Designing a minibinder against adenylate kinase

The target is adenylate kinase from Actinomycetes: MRVVLLGPPGAGKGTQAVKLADKLGVPHLSTGELFRRNIENGTELGLEAKRYLDAGDLVPSDLTNKLVDDRLSKPDVAEGFILDGYPRSLDQAKALHDMLERRGVKLDAVLELRVPDEVLLERLKGAVATTTTTR

The starting binder is: MSASPYENGLYRNVLSPEEAARLDAVIDRMTEEYPGSEVVKIRAAMVLLQIMFRLRRERGLTKDEVLDIYEAMSVEELNAMAREHEAERAAQ

In silico complex, binder last:
Amino acid sequence: MRVVLLGPPGAGKGTQAVKLADKLGVPHLSTGELFRRNIENGTELGLEAKRYLDAGDLVPSDLTNKLVDDRLSKPDVAEGFILDGYPRSLDQAKALHDMLERRGVKLDAVLELRVPDEVLLERLKGAVATTTTTR
Amino acid sequence: MSASPYENGLYRNVLSPEEAARLDAVIDRMTEEYPGSEVVKIRAAMVLLQIMFRLRRERGLTKDEVLDIYEAMSVEELNAMAREHEAERAAQ
């Protein structure tokens, strides 16, 4: 089960993502955690990301793309994942498409987390679908 | 098995079926190099809706007028507009 979570940055999204990953039995992949882990481990990509973050700059998409691409190559995500915080732009969505196509896999769902947990789980169980929460 | 933004409820309570069909045609043209990519189509739809709301609020355009603008733009112009919009939001 391969899922992308879309939504505004903010409260509650990470908690919902962790609950969903646990229920689906797949790893939860967060770009924030990817940055943090690579910085702590002193990887080249992490040290490069840290220079932008320390300067108060946005991390460039090329660097974020490389971190996600590397993470998707690991064996623990070969059978699925929930990806949270990426893509955050159309260009990143195109990069993600290319990563998945190269691996011969597709997303099962693209979900927006502003809906209640019950509705989100029902949609994953019933069909591969996305929904927009408009008020 | 279709993953179109209209079928996934993205346009619910935002666009009429006719408006949605026009926007979907723009999105299909804009994303033709990524056939079958739900995430690319949804991101394109999200950004074009955000720009539409901004143009309607800031310039008083109707949805039909915004769709006229999108339909007159090249794929290159649409992608550049999306990139500029997303860069502005990221800086805020």

Every structure and effect described here comes from a computer prediction, not a measurement.

1. What do N to R at position 8 and V to A at position 40 do to the interaction? They are predicted to loosen it. In a binder loop, R8 gains a hydrogen bond to the backbone of target V110. In helix 3, however, V40 rested against target A93 and K94, while A40 only grazes target L90 and A93. The binder shifts and loses its S37 hydrogen bond to target H97. The smaller side chain may fill this spot too poorly.

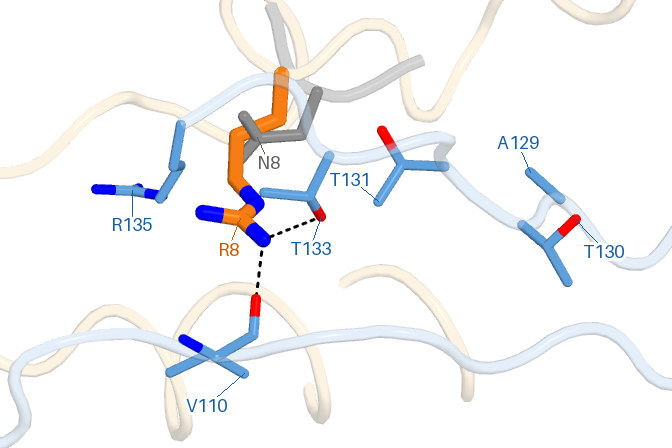
N to R at position 8 near target V110, with old side chains gray, new ones orange and target residues blue. In every panel, a dashed line is a polar contact in that particular model; only those that persist from model to model count as bonds in the text.

2. How does a variant with N to Q at position 8 and M to F at position 46 compare with the baseline, the best design so far? Its predicted affinity falls short. Neither N8 nor Q8 holds a contact. In helix 3, M46 brushed target L6, a touch that F46 loses as the binder moves. A rigid ring may fit here less easily than flexible methionine.

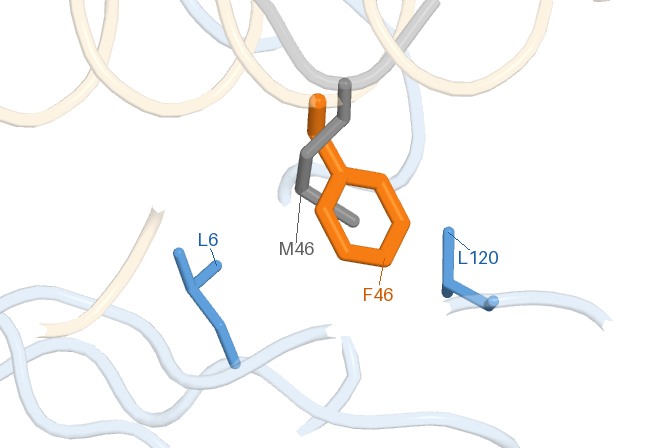
M to F at position 46, with target L6 and L120.

3. Is binding stronger or weaker with Y to E at position 34 and E to K at position 86? Much weaker, by prediction, with no reliable placement of the binder. Loop residue Y34 had lain against target K94 and H97. E86, in helix 5, had met target S89 and hydrogen-bonded to the L90 backbone. Losing the ring or losing that hydrogen-bond acceptor could each be costly.

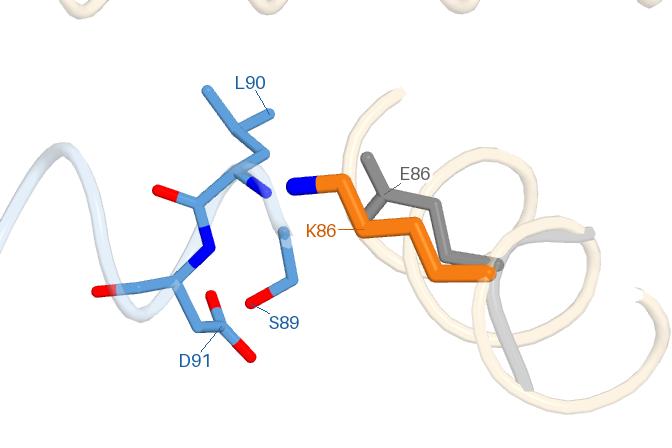
E to K at position 86, overlaid on the baseline pose beside target S89, L90 and D91.

4. How do E to D at position 38 and R to K at position 43 affect complex formation? They are predicted to leave it essentially unaffected. Both lie in helix 3. The shorter D38 just reaches target V110. K43 gives up arginine's hydrogen bond to the target R88 backbone but still meets target L6, S89, L90 and A93, suggesting that a long carbon chain matters more than that bond.

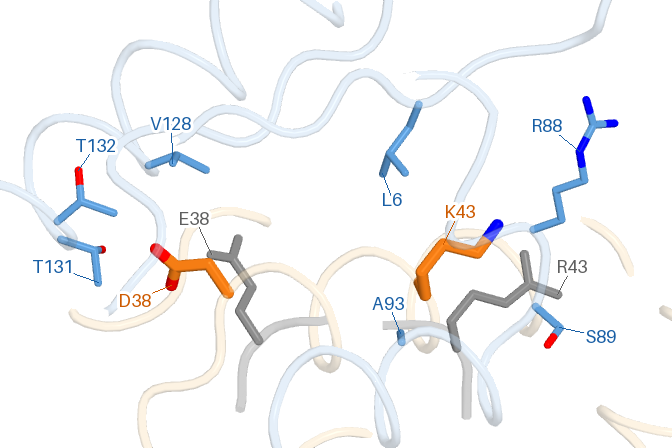
R to K at position 43 and E to D at position 38, with target L6, R88, S89 and A93.

5. What happens with L to N at position 10 and F to I at position 53? The modelled interaction tightens, and this variant becomes the baseline. In helix 1, L10 leaned on target T132, whereas N10 lightly meets target E112. In helix 3, I53 reaches target L124, which F53 did not, and the repositioned binder brings V14 there too. This hydrophobic cluster may help, though the step cannot separate the two substitutions.

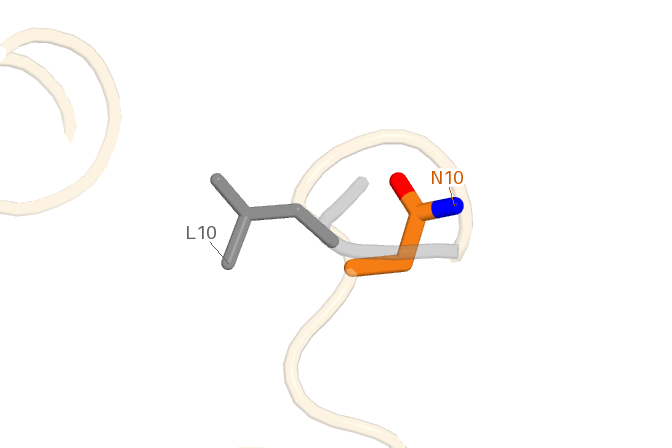
L to N at position 10, with the old binder overlaid on the new pose.

6. How does affinity compare after A to L at position 44 and E to S at position 86? It is predicted to fall far short of the baseline. In helix 3, L44 touches target L90, as alanine did. The short S86 loses target S89 and L90, and neighbouring helix 5 links also break: binder N79 to target K94, and binder R83 to target D91. Glutamate may anchor this helix, or the bulkier L44 may displace it.

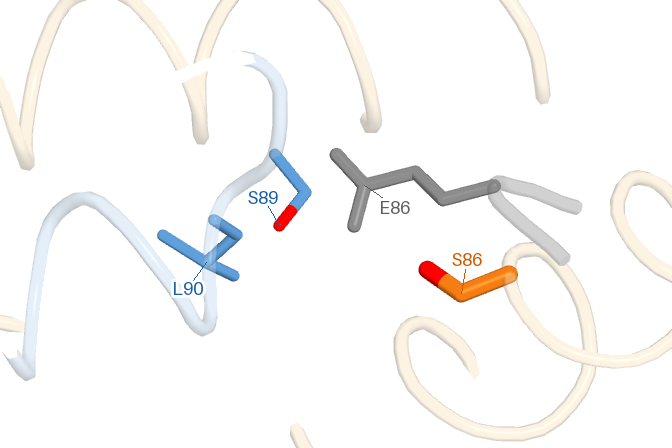
E to S at position 86, with target S89 and L90.

7. Stronger or weaker with S to A at position 4 and V to K at position 40? Predicted binding is far weaker, and the model cannot settle on an arrangement. Loop residue S4 had no lasting contact, so suspicion falls on position 40. A long, charged lysine probably suits valine's snug place poorly, between target A93 and the equally positive K94.

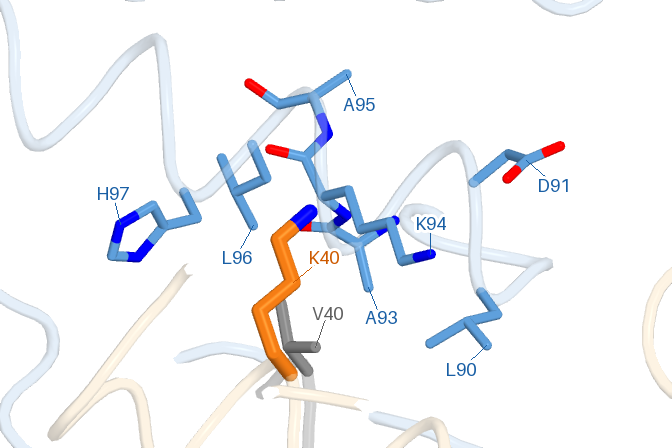
V to K at position 40, overlaid on the baseline pose near target A93, K94 and H97.

8. What do I to F at position 53 and E to R at position 84 mean for complex formation? Little change is predicted. Restoring F53 removes its contact with target L124, and position 84, in helix 5, makes no lasting contact with either charge. This hints that the gain in step 5 owed more to position 10.

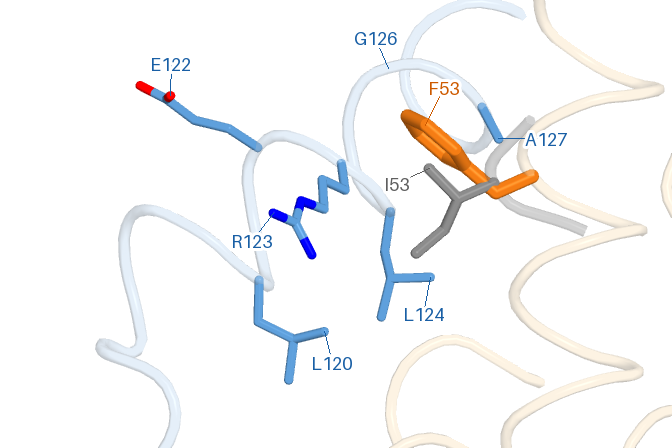
I to F at position 53, with target L120, R123 and L124.

9. What do M to G at position 30 and Y to D at position 34 do to the interaction? They loosen it greatly in the prediction, leaving no dependable pose. M30 only skimmed target L90, but glycine could destabilize helix 2, where it sits. As in step 3, an acid replaces the ring that covered target K94 and H97, so that flat surface seems more useful than an opposite charge.

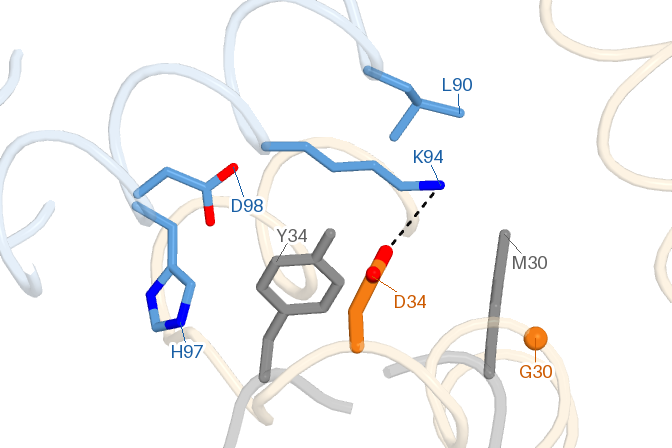
Y to D at position 34 and M to G at position 30, with target L90, K94, H97 and D98.

10. How does the variant with N to H at position 79 and R to E at position 83 compare? It closely matches the baseline in predicted affinity. In helix 5, H79 keeps the hydrogen bond to target K94, while E83 trades a salt bridge with target D91 for a like-charge encounter. The bridge appears dispensable, although a new hydrogen bond from binder Y34 to target D98 may compensate.

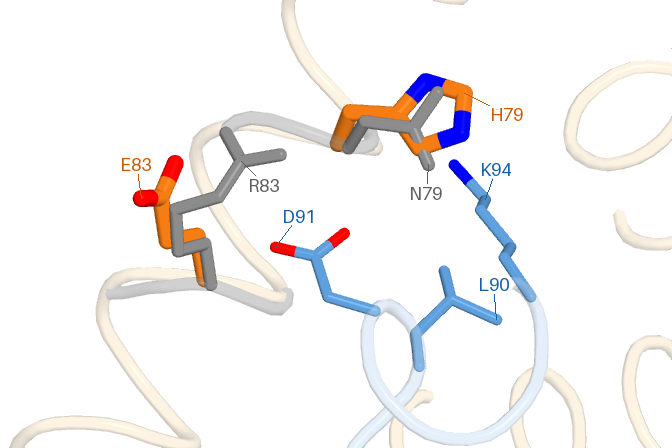
N to H at position 79 and R to E at position 83, with target L90, D91 and K94.

11. Is binding stronger or weaker with E to Y at position 7 and I to F at position 53? Neither; it is computed to be about equal. Y7, in a loop, gains a glancing touch on target E112, and F53 again lets go of target L124. That isoleucine contact seems optional.

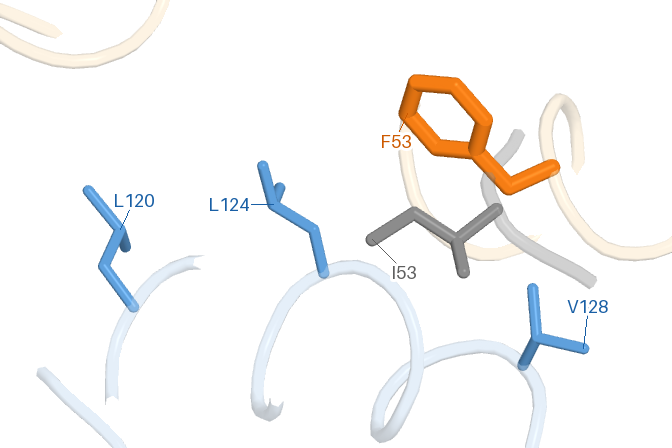
I to F at position 53, with target L120, L124 and V128.

12. What follows for complex formation from N to L at position 13 and R to E at position 43? It is predicted to be strongly disfavoured. Position 13, in helix 1, has no lasting contact either way. E43 keeps target S89, L90 and A93 but loses L6 and R88, and binder V14 and I53 slip off target L124. A shorter, negative side chain probably sits badly in this partly hydrophobic pocket.

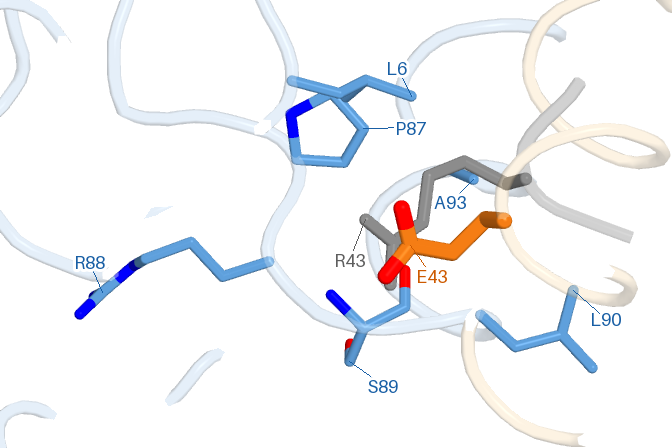
R to E at position 43, with target L6, P87, R88, S89, L90 and A93.

13. What do V to S at position 14 and E to G at position 38 do? Nothing notable; the predicted interaction holds. S14, in helix 1, loses target L121 and L124, binder I53 also leaves L124, and G38 scarcely meets target V110. The contacts do not explain why these losses cost so little.

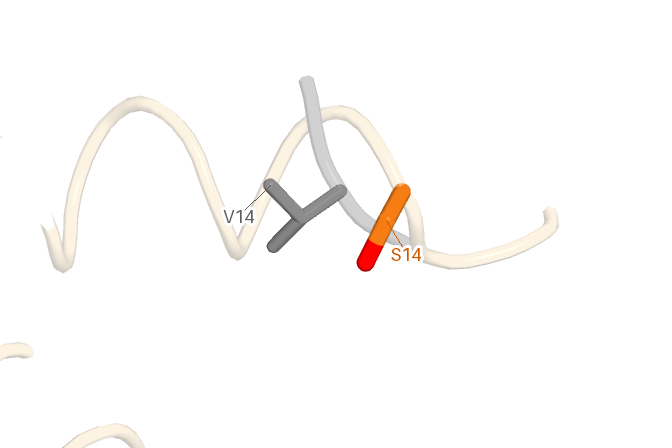
V to S at position 14, with the old binder overlaid on the new pose.

14. How does affinity compare with E to K at position 38 and R to M at position 43? The variant is predicted to outperform the baseline and takes its place. K38 only brushes target V110. M43 drops the backbone hydrogen bond but keeps target L6, R88, S89, L90 and A93 and adds P87. Methionine plausibly offers the reach of arginine or lysine without burying a charge, though K38 may contribute too.

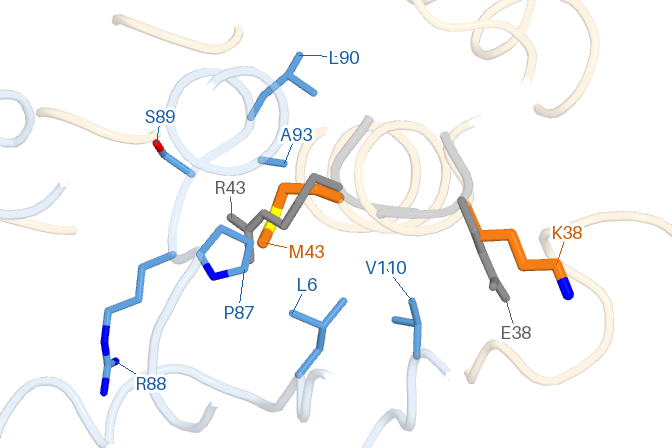
R to M at position 43 and E to K at position 38, with target L6, P87 to L90, A93 and V110.

15. Stronger or weaker with Y to I at position 11 and N to Q at position 13? About equal, according to the model. In helix 1, position 11 stays out of steady contact, while Q13 loses the hydrogen bond that N13 makes to target D117 in this baseline. Binder I53 also leaves target R123. Neither link appears essential.

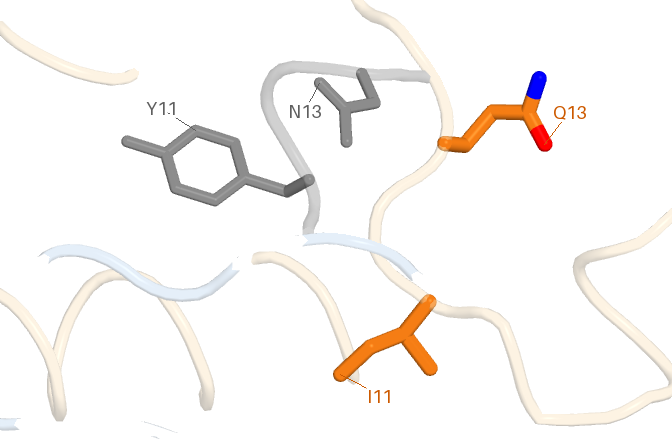
N to Q at position 13 and Y to I at position 11, with the old binder overlaid on the new pose.

16. How do N to D at position 10 and Y to T at position 11 affect complex formation? It is predicted to be disfavoured. N10 lightly touched target E112, R114, V115 and L120; D10 holds none of them, and position 11 still makes no contact. The new negative charge may be repelled by target E112 and D117, though removing tyrosine could also unsettle helix 1.

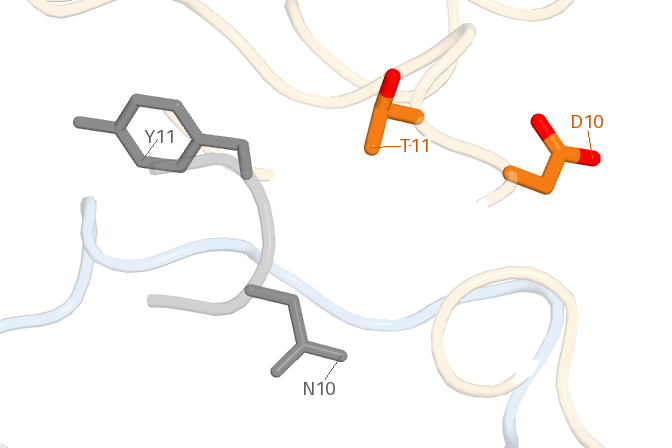
N to D at position 10 and Y to T at position 11, with the old binder overlaid on the new pose.

17. What do N to Q at position 10 and L to F at position 15 do to the interaction? It holds about steady in the prediction. The longer Q10 settles against target R114, V115 and L120, hydrogen-bonding to the V115 backbone and to D117. Loop residue F15 sits more firmly on target L124 than leucine did. A neutral amide seems acceptable at position 10, but the extra contacts bring no clear gain.

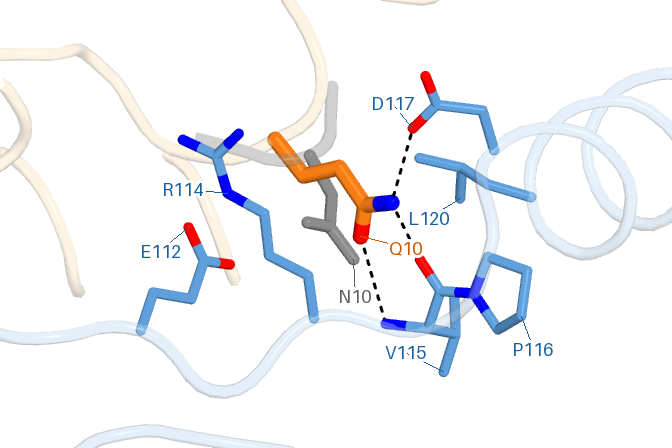
N to Q at position 10, with target E112, R114, V115, D117 and L120.

18. How does the variant with V to M at position 14 and K to M at position 63 compare? Its computed affinity is close to the baseline's. M14 loses valine's contacts with target L120, L121 and L124, and M63, in helix 4, loses a faint one with L124. As in step 13, this patch seems forgiving.

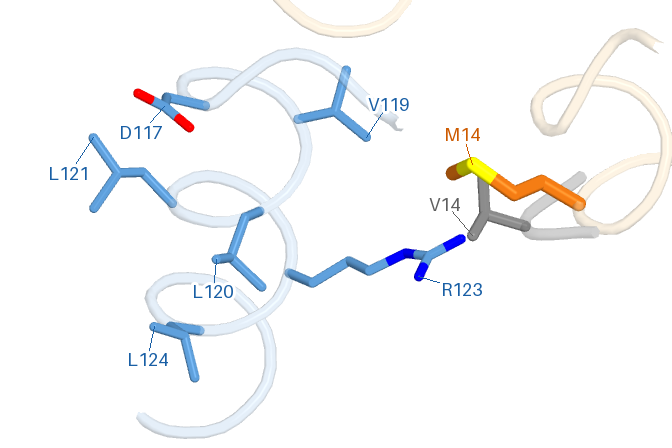
V to M at position 14, with target L120, L121 and L124.

19. Is binding stronger or weaker with N to L at position 10 and R to Y at position 83? It is predicted to be much weaker. L10 presses against target D117 and L120, and Y83 loses the salt bridge to target D91. The binder shifts, parting its S37 from target H97 and its M46 from target L6. Since step 10 tolerated losing that bridge, a greasy leucine beside an acid is a likely cause, though tyrosine's bulk may also matter.

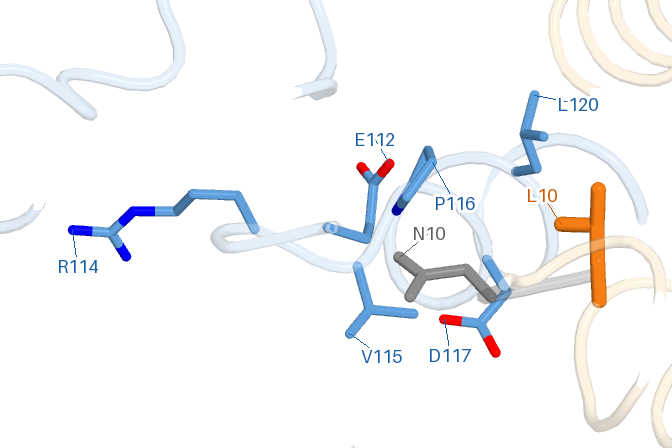
N to L at position 10, with target E112, R114, D117 and L120.

The best design comes from step 14 and is predicted to bind far better than the start, with a confidently modelled interface. It carries L to N at position 10, E to K at position 38, R to M at position 43 and F to I at position 53.

Its sequence is: MSASPYENGNYRNVLSPEEAARLDAVIDRMTEEYPGSKVVKIMAAMVLLQIMIRLRRERGLTKDEVLDIYEAMSVEELNAMAREHEAERAAQ

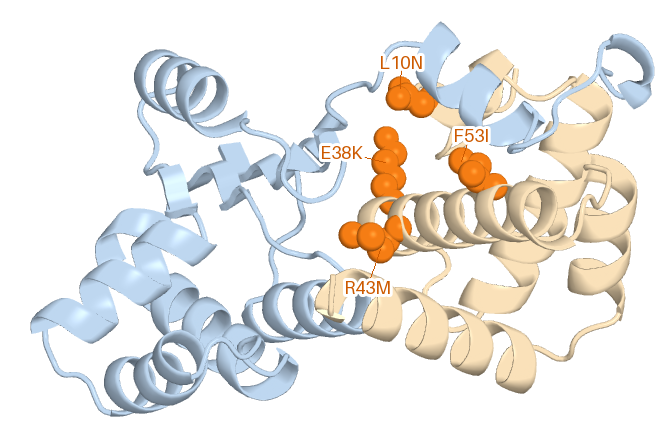
The final complex, with the target pale blue, the binder pale orange and side chains that differ from the start as orange spheres.

What does this target want from a binder? Substitutions came in pairs, so each preference is an inference. The predictions favour a hydrophobic face on binder helix 3, with long, uncharged M43 in the pocket formed by target L6, P87 to L90 and A93, compact V40 against target A93 and K94, and flexible M46 by target L6. Around it, they favour aromatic Y34 over target K94 and H97, E86 accepting a hydrogen bond from the target L90 backbone, and a neutral amide at binder position 10. Binder positions 14, 38 and 53 tolerate change, so contacts with the target's L120 to L124 patch look secondary. The predictions argue against acids at binder positions 10, 34 and 43, leucine at 10, alanine or lysine at 40, phenylalanine at 46, and serine or lysine at 86.